User: How can a small helical protein grip a surface where greasy strands lie among loops bearing both positive and negative charges? My target is the bacterial large ribosomal subunit protein bL25, and my design is a 64-residue minibinder.

Target: METTLAATIRTDSGKGIARKLRAAGRLPAVMYGPGHDAVPVVVDPTELQNIFRLTGDKNTIVDLQVDGRGVPALVRDVQRHPVTRELLHVDFFCVAEGRKIEVLVPVEPVGEPVGAVLGGRIRLIRRVLRARCEYGAIPSSFIVNVDHLDVNDMIRVSEIVPPEGVELVYDVDYNVITLYGKAMALEEEEEEEGEGEEGEGEEGSEEEAAETPSDREWHRR

Starting binder: DYERFLQVLSEGELDMFYVFLRYHAKNGREDKLIEDYREVYSDEEVETALEYAEYMEEEERRRQ

Here is the predicted structure of the unmutated complex.
């Protein structure tokens, strides 16, 4: 019950409608399921923020109450104003028991690698992994033990054992975690490519310029 | 009759389909919705969801 969210179907959509809704203290959203066409709705942004505080994790599930009917949904995408952090738009993906969905789940390395005594440091080549599971089985993270890593060792996605009910989805057996050493740092210019590409916008941790709207994480692929 | 629907689809699936069907029927897009659902759900599941929608429309009519 703590994740119940009232949703009202809206008949109007468009550029100016969304701004008017936000000015009136309402949050434009869409809900979609297996079909290609979505149903536009309006929700209370304060109620949704309260749900986020309760869940604390990615992949939040809400019980959308639409016309008195409860439809469980995954919060698939959230757009926030880059400065004020106010909610601008939300995509809900309707889910069902017995149906598997694909989600992105964070990777969490744990342990003390043996190569740390030689100056090795954990480096996440992929911060999230694509997984397929029922919505009730979505893990908050994939815990990956790194005790055995020496400098230059890698953990590939095929080596990660998902929890019961969860399947990792990948086309290529890519590297997920490596132990990066000082010697590698000196030779970094010559070899740093194929493994660390796309997961992410490459840079830069330079500063607030990173507030760019990440609405482009269509993740190319 | 209601119990039979639940033997094929969950309550959430039935309600999801009903919500989507009612919205898209108002826009003349119900056939496309059904076609899309057939790509993911079996024929039995789609027929059950359609029967459920008819059942719920009848219930709403009786209550007026």

Model: It has to cover nonpolar side chains while leaving charged ones with water or a partner. At the start, binder helix 2 lies across the target's Ile9, Met31, Val39, Val66 and Cys94, and acidic binder residues pair with the target's Arg69 and Arg99. All structures and outcomes here are computed predictions, untested by experiment. Each trial is compared with the template, the best design so far.

User: Is valine 19 to leucine likely to make the binder stickier?

Model: No, predicted binding is about unchanged, so the template stays. In helix 2, Val19 rests against target Val66. The longer leucine also reaches target Asp67 and Arg69, without evident benefit in this template.

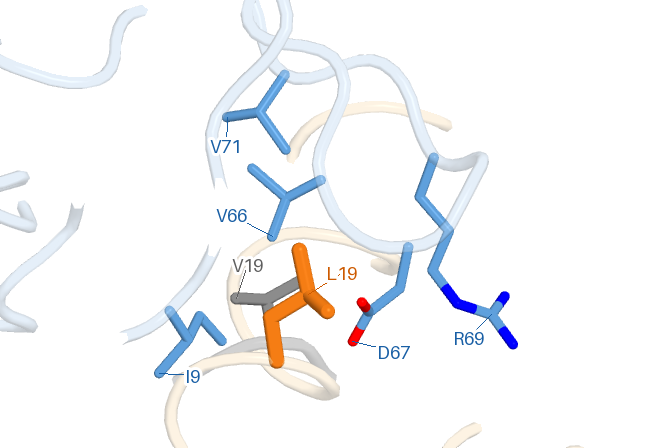
Valine 19 to leucine, with the old side chain gray, the new one orange, and target residues including Val66, Asp67 and Arg69 blue. These views use one predicted model apiece and draw its polar contacts as dashes; only those that persist from model to model count as bonds in the text.

User: Compared with the template, does glutamine 7 to glutamate improve binding?

Model: No, computed binding is on a par, and the substitution is dropped. Neither side chain at this helix 1 position stays in contact with the target. Binder Arg22 no longer sits near the like-charged target Arg69, but no advantage follows.

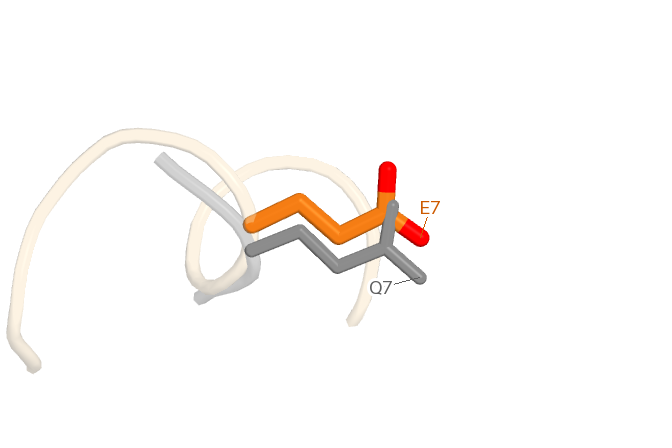
Glutamine 7 to glutamate, with no target residue near enough to draw.

User: Is the interaction likely to be reinforced by glutamate 39 to glutamine?

Model: No, it is predicted to be left much as is, and the template stands. Glu39 in binder helix 3 only grazes target His36, and glutamine makes no lasting contact, so this charge seems to matter little.

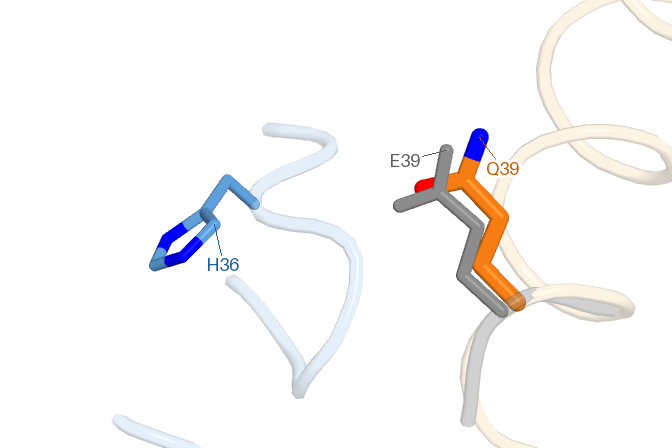
Glutamate 39 to glutamine, beside target His36.

User: Would tyrosine 23 to aspartate make the binder stickier?

Model: No, it is predicted to be far less sticky, so tyrosine stays. Tyr23 in helix 2 covers the target's Ile9, Val39 and Pro40, whereas the variant cannot be placed reliably on the target. A short, charged side chain is probably a poor cover for this nonpolar patch, since taking a carboxylate out of water is costly.

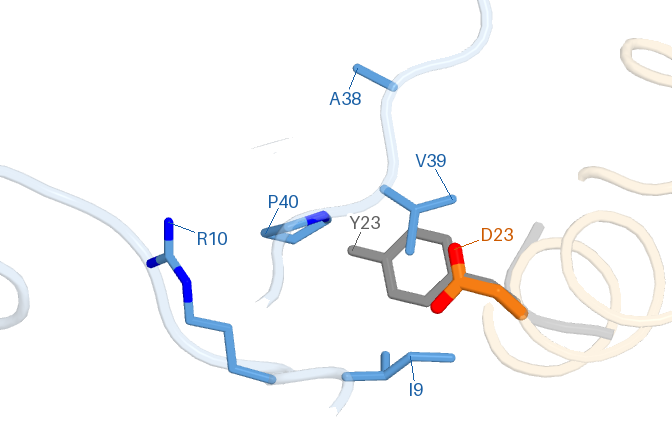
Tyrosine 23 to aspartate, near target Ile9, Val39 and Pro40.

User: Does the methionine 16 to isoleucine version bind better than the template?

Model: No, modelled binding declines, and methionine is kept. From helix 2, Met16 touches the target's Pro34, Val71 and Cys94, while isoleucine retains only Cys94. Branching next to the backbone may fit this spot poorly, and it shortens the side chain's reach.

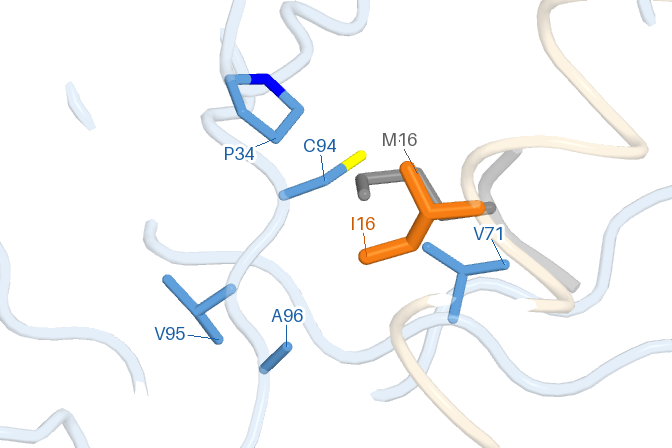
Methionine 16 to isoleucine, among target Pro34, Val71 and Cys94.

User: Is tyrosine 18 to glutamine likely to reinforce the interaction?

Model: No, the prediction is that it is severely undermined, so the template stays. Tyr18 in helix 2 lies against target Arg69, and with glutamine no dependable binding arrangement emerges. An aromatic face suits arginine's flat, positive end, which may explain part of the loss.

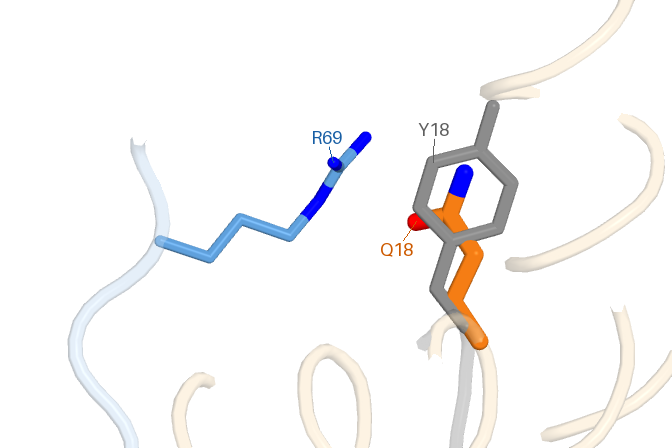
Tyrosine 18 to glutamine, beside target Arg69.

User: Are aspartate 15 to asparagine, leucine 33 to phenylalanine and glutamate 57 to leucine together likely to make it stickier?

Model: Yes, it is predicted to be stickier, and all three enter the template. In helix 2, Asn15 gives up aspartate's salt bridge to target Arg69 but still leans on that residue, and it hydrogen bonds to the backbone of target Gly70. In helix 3, Phe33 reaches target His36, where leucine had no steady contact. Position 57, in helix 4, engages the target neither before nor after.

Binder Phe20 and Tyr37 also gain contact with target His36, and binder Lys32 pairs with target Asp37. Binder Met16 loses target Pro34 and Val71, while binder Arg22 is no longer close to target Arg69. The backbone bond and the packing around the histidine plausibly help, but no single substitution can take the credit.

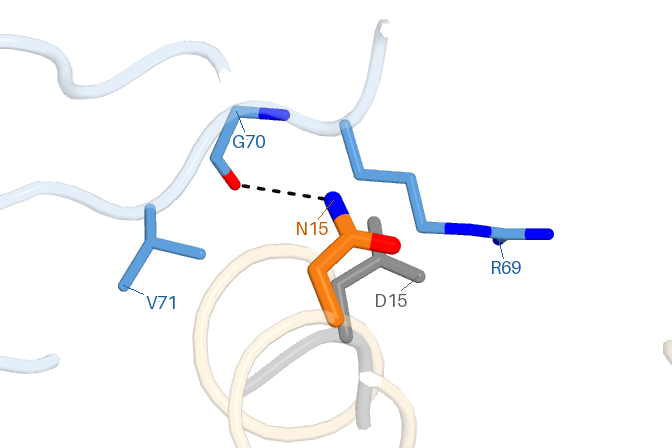
Aspartate 15 to asparagine, with target Arg69, Gly70 and Val71.

User: Against this template, do leucine 9 to alanine, tyrosine 18 to aspartate and tyrosine 23 to leucine improve binding?

Model: No, predicted binding declines sharply, and none is kept. Binder Leu9, in a loop, merely brushes target Arg99, whereas the tyrosines cover target Arg69 and the patch around target Val39. The variant has no convincing placement. Losing both rings is a plausible cause, though the effects cannot be separated.

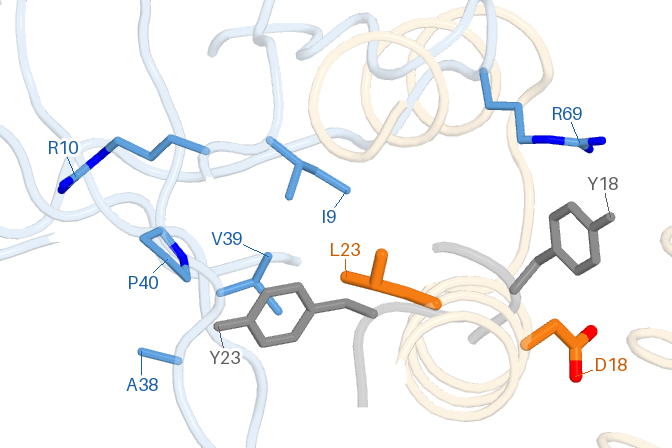
Tyrosine 23 to leucine and tyrosine 18 to aspartate, overlaid on the template's pose near target Ile9, Val39, Pro40 and Arg69.

User: Would aspartate 36 to tyrosine, tyrosine 52 to arginine and glutamate 60 to tryptophan reinforce the interaction?

Model: No, it is expected to be greatly undermined, and the template holds. Binder Asp36 in helix 3 sits near the like-charged target Asp37. From helix 4, Tyr52 hydrogen bonds to target Arg69 and Glu60 forms a salt bridge with it. The variant's position on the target is uncertain, perhaps because it removes those partners and puts a positive charge near that arginine.

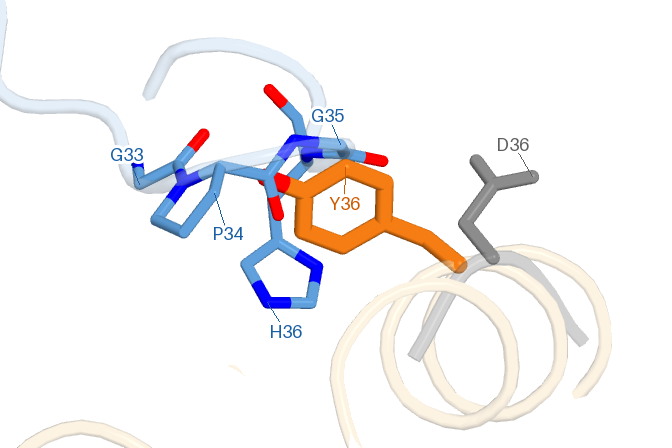
Aspartate 36 to tyrosine, overlaid on the template's pose beside target Gly33, Pro34, Gly35 and His36.

User: Is methionine 16 to phenylalanine likely to make the binder stickier?

Model: No, modelled binding is about the same, so methionine remains. The ring keeps target Cys94 and adds target Gly33 and His36, but binder Phe20 loses that histidine and binder His24 loses target Asp37. Binder Asp36 also ceases to lie near that aspartate. The gains and losses may simply cancel.

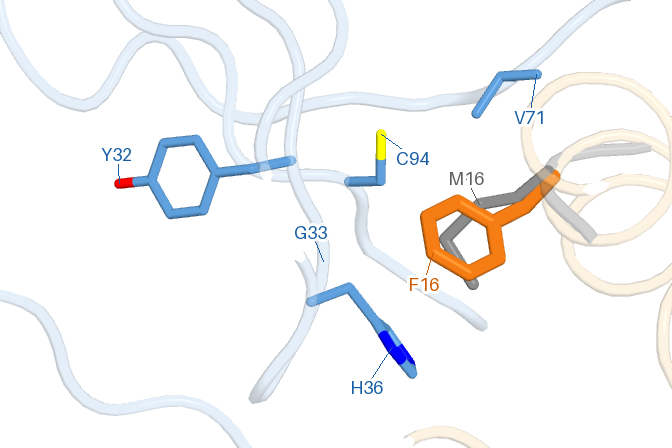
Methionine 16 to phenylalanine, near target Gly33, His36 and Cys94.

User: Does a version with asparagine 15 to methionine, tyrosine 18 to phenylalanine and tyrosine 23 to aspartate bind better than the template?

Model: No, computed binding falls steeply, and the set is discarded. The original residues touch the target's Arg69, Gly70 and the patch around Val39, while the variant yields no trustworthy complex. Aspartate at binder position 23 is very damaging alone in the earlier template and could suffice here, leaving the other substitutions unjudged.

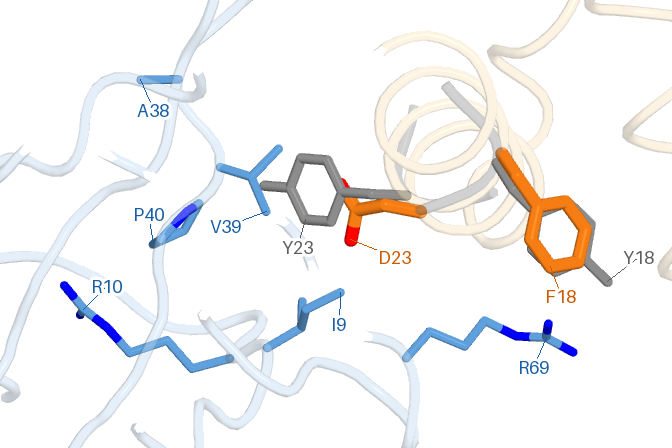
Tyrosine 23 to aspartate and tyrosine 18 to phenylalanine, with target Ile9, Val39, Pro40 and Arg69.

User: Is the interaction likely to be reinforced by glutamate 13 to aspartate, tyrosine 23 to phenylalanine and tyrosine 37 to phenylalanine?

Model: No, it is predicted to stay roughly as is, and the template is unchanged. Asp13 in helix 2 keeps target Ala96 and the salt bridge to target Arg99, though it no longer nestles against that arginine. Binder Glu45 loses its bridge to the same residue, and binder Tyr41 trades packing against it for a hydrogen bond. Binder Phe37 eases off target His36 as binder Asp36 meets it. Binder Phe23 still covers target Ile9, Val39 and Pro40, suggesting that the ring matters more than the hydroxyl.

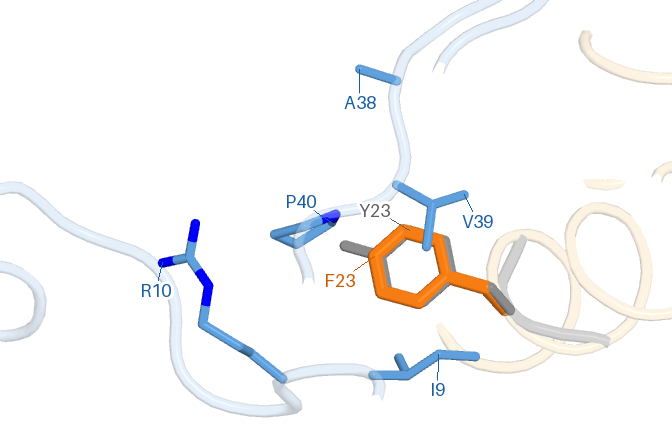
Tyrosine 23 to phenylalanine, against target Ile9, Val39 and Pro40.

User: Would tyrosine 37 to phenylalanine alone make the binder stickier?

Model: Yes, it is expected to be stickier, and this becomes the template. Tyr37 in helix 3 presses on target His36, whereas phenylalanine only skims it and binder Asp36 settles against it. Removing the hydroxyl may let the helix sit differently, but the contacts do not clearly explain the gain. In the previous trial, the accompanying substitutions apparently offset it.

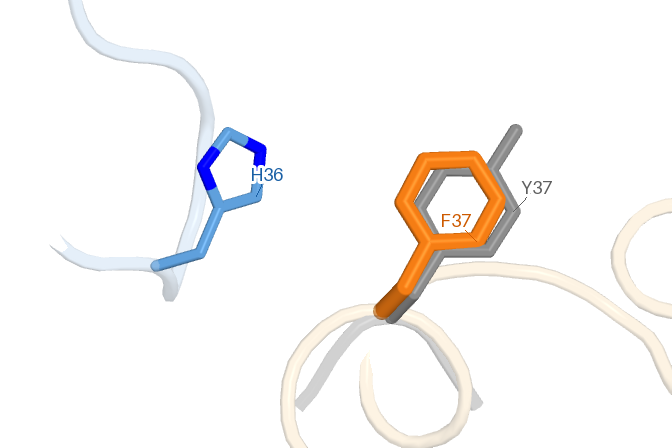
Tyrosine 37 to phenylalanine, beside target His36.

User: Compared with that template, do tyrosine 18 to alanine, tyrosine 41 to phenylalanine and glutamate 60 to lysine improve binding?

Model: No, predicted binding declines, so none carries forward. Binder Ala18 and Lys60 both lose touch with target Arg69. Phe41, in a binder loop, keeps target Arg99 and adds target Pro34. Binder Met16 also reaches that proline, and binder Phe20 gains target Gly33 and Ala38. However, binder Phe20 and Phe33 leave target His36, and binder Lys32 parts from target Asp37. The new packing probably fails to repay these losses.

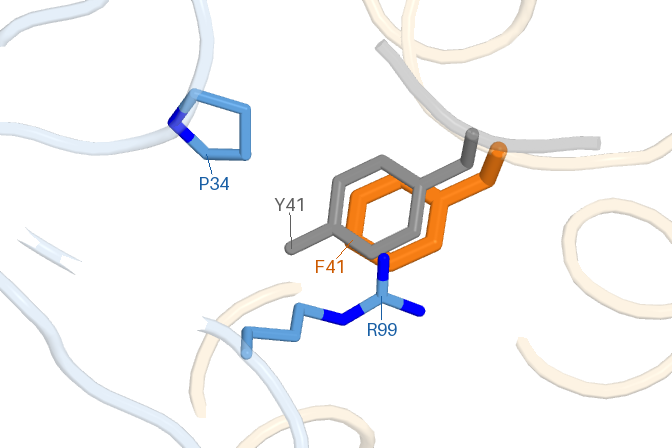
Tyrosine 41 to phenylalanine, with target Pro34 and Arg99.

User: Is valine 19 to leucine likely to reinforce the interaction in the present template?

Model: Yes, it is predicted to be reinforced, and leucine joins the template. Valine here touches target Ile9 and Val66. Leucine keeps both and extends to target Arg69, while binder Tyr52 regains a hydrogen bond to that arginine. The same substitution is neutral in the starting design, so its value seems to depend on the changes adopted since.

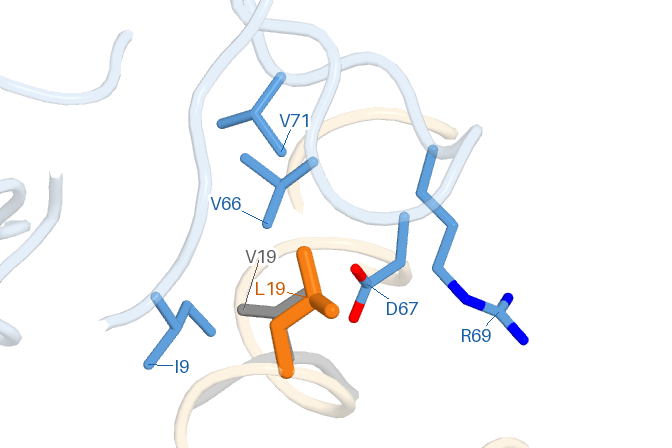
Valine 19 to leucine, among target Ile9, Val66 and Arg69.

User: Are asparagine 15 to serine, leucine 19 to methionine and glutamate 60 to aspartate likely to make it stickier?

Model: No, it is predicted to be far less sticky, and the template stays. Binder Ser15 still touches target Arg69 but loses the backbone bond to target Gly70. Binder Met19 retains only target Val66. Binder Asp60 scarcely reaches target Arg69, losing the salt bridge, and the hydrogen bond from binder Tyr52 goes too. These chemically mild changes together suggest that length and shape matter here.

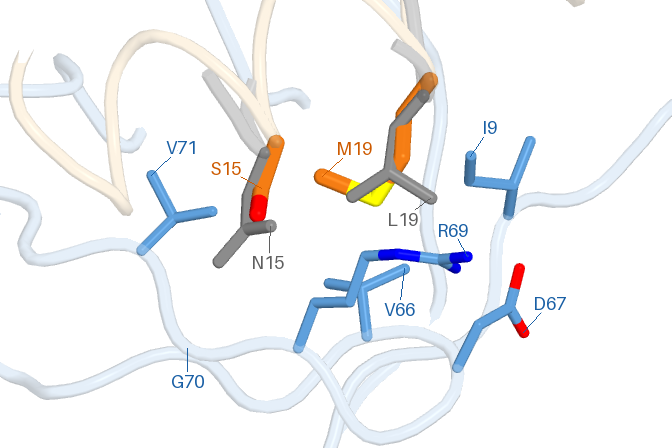
Leucine 19 to methionine and asparagine 15 to serine, near target Ile9, Val66, Arg69 and Gly70.

User: Which design comes out best overall?

Model: The one combining aspartate 15 to asparagine, valine 19 to leucine, leucine 33 to phenylalanine, tyrosine 37 to phenylalanine and glutamate 57 to leucine. Its predicted binding is far better than the starting design's, and its interface is modelled with confidence.

Final binder: DYERFLQVLSEGELNMFYLFLRYHAKNGREDKFIEDFREVYSDEEVETALEYAEYMLEEERRRQ

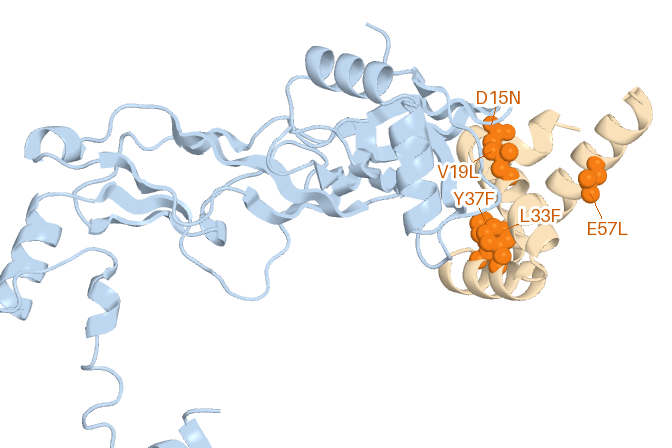
The final complex, with the target pale blue, the binder pale orange and side chains that differ from the start as orange spheres.

User: What does this target want from a binder?

Model: The predictions favor a nonpolar face on binder helix 2. That means a ring at position 23 over target Ile9, Val39 and Pro40, leucine at 19 against target Val66, and methionine or phenylalanine at 16 on target Cys94. Binder Phe20, never varied, covers target Met31 and Tyr32. In helix 3 they favor Phe37 and, as part of a group, Phe33 beside target His36.

Around that face, the favored design surrounds target Arg69 with binder Tyr18, Leu19, Tyr52 and Glu60, while binder Asn15 bonds to the neighboring target backbone. Binder Glu13 and Glu45 pair with target Arg99, and binder Lys32 with target Asp37.

The predictions argue against aspartate at binder position 23, isoleucine at 16 and loss of the ring at 18. They also disfavor combinations that shorten, remove or reverse the charge of the partners of target Arg69.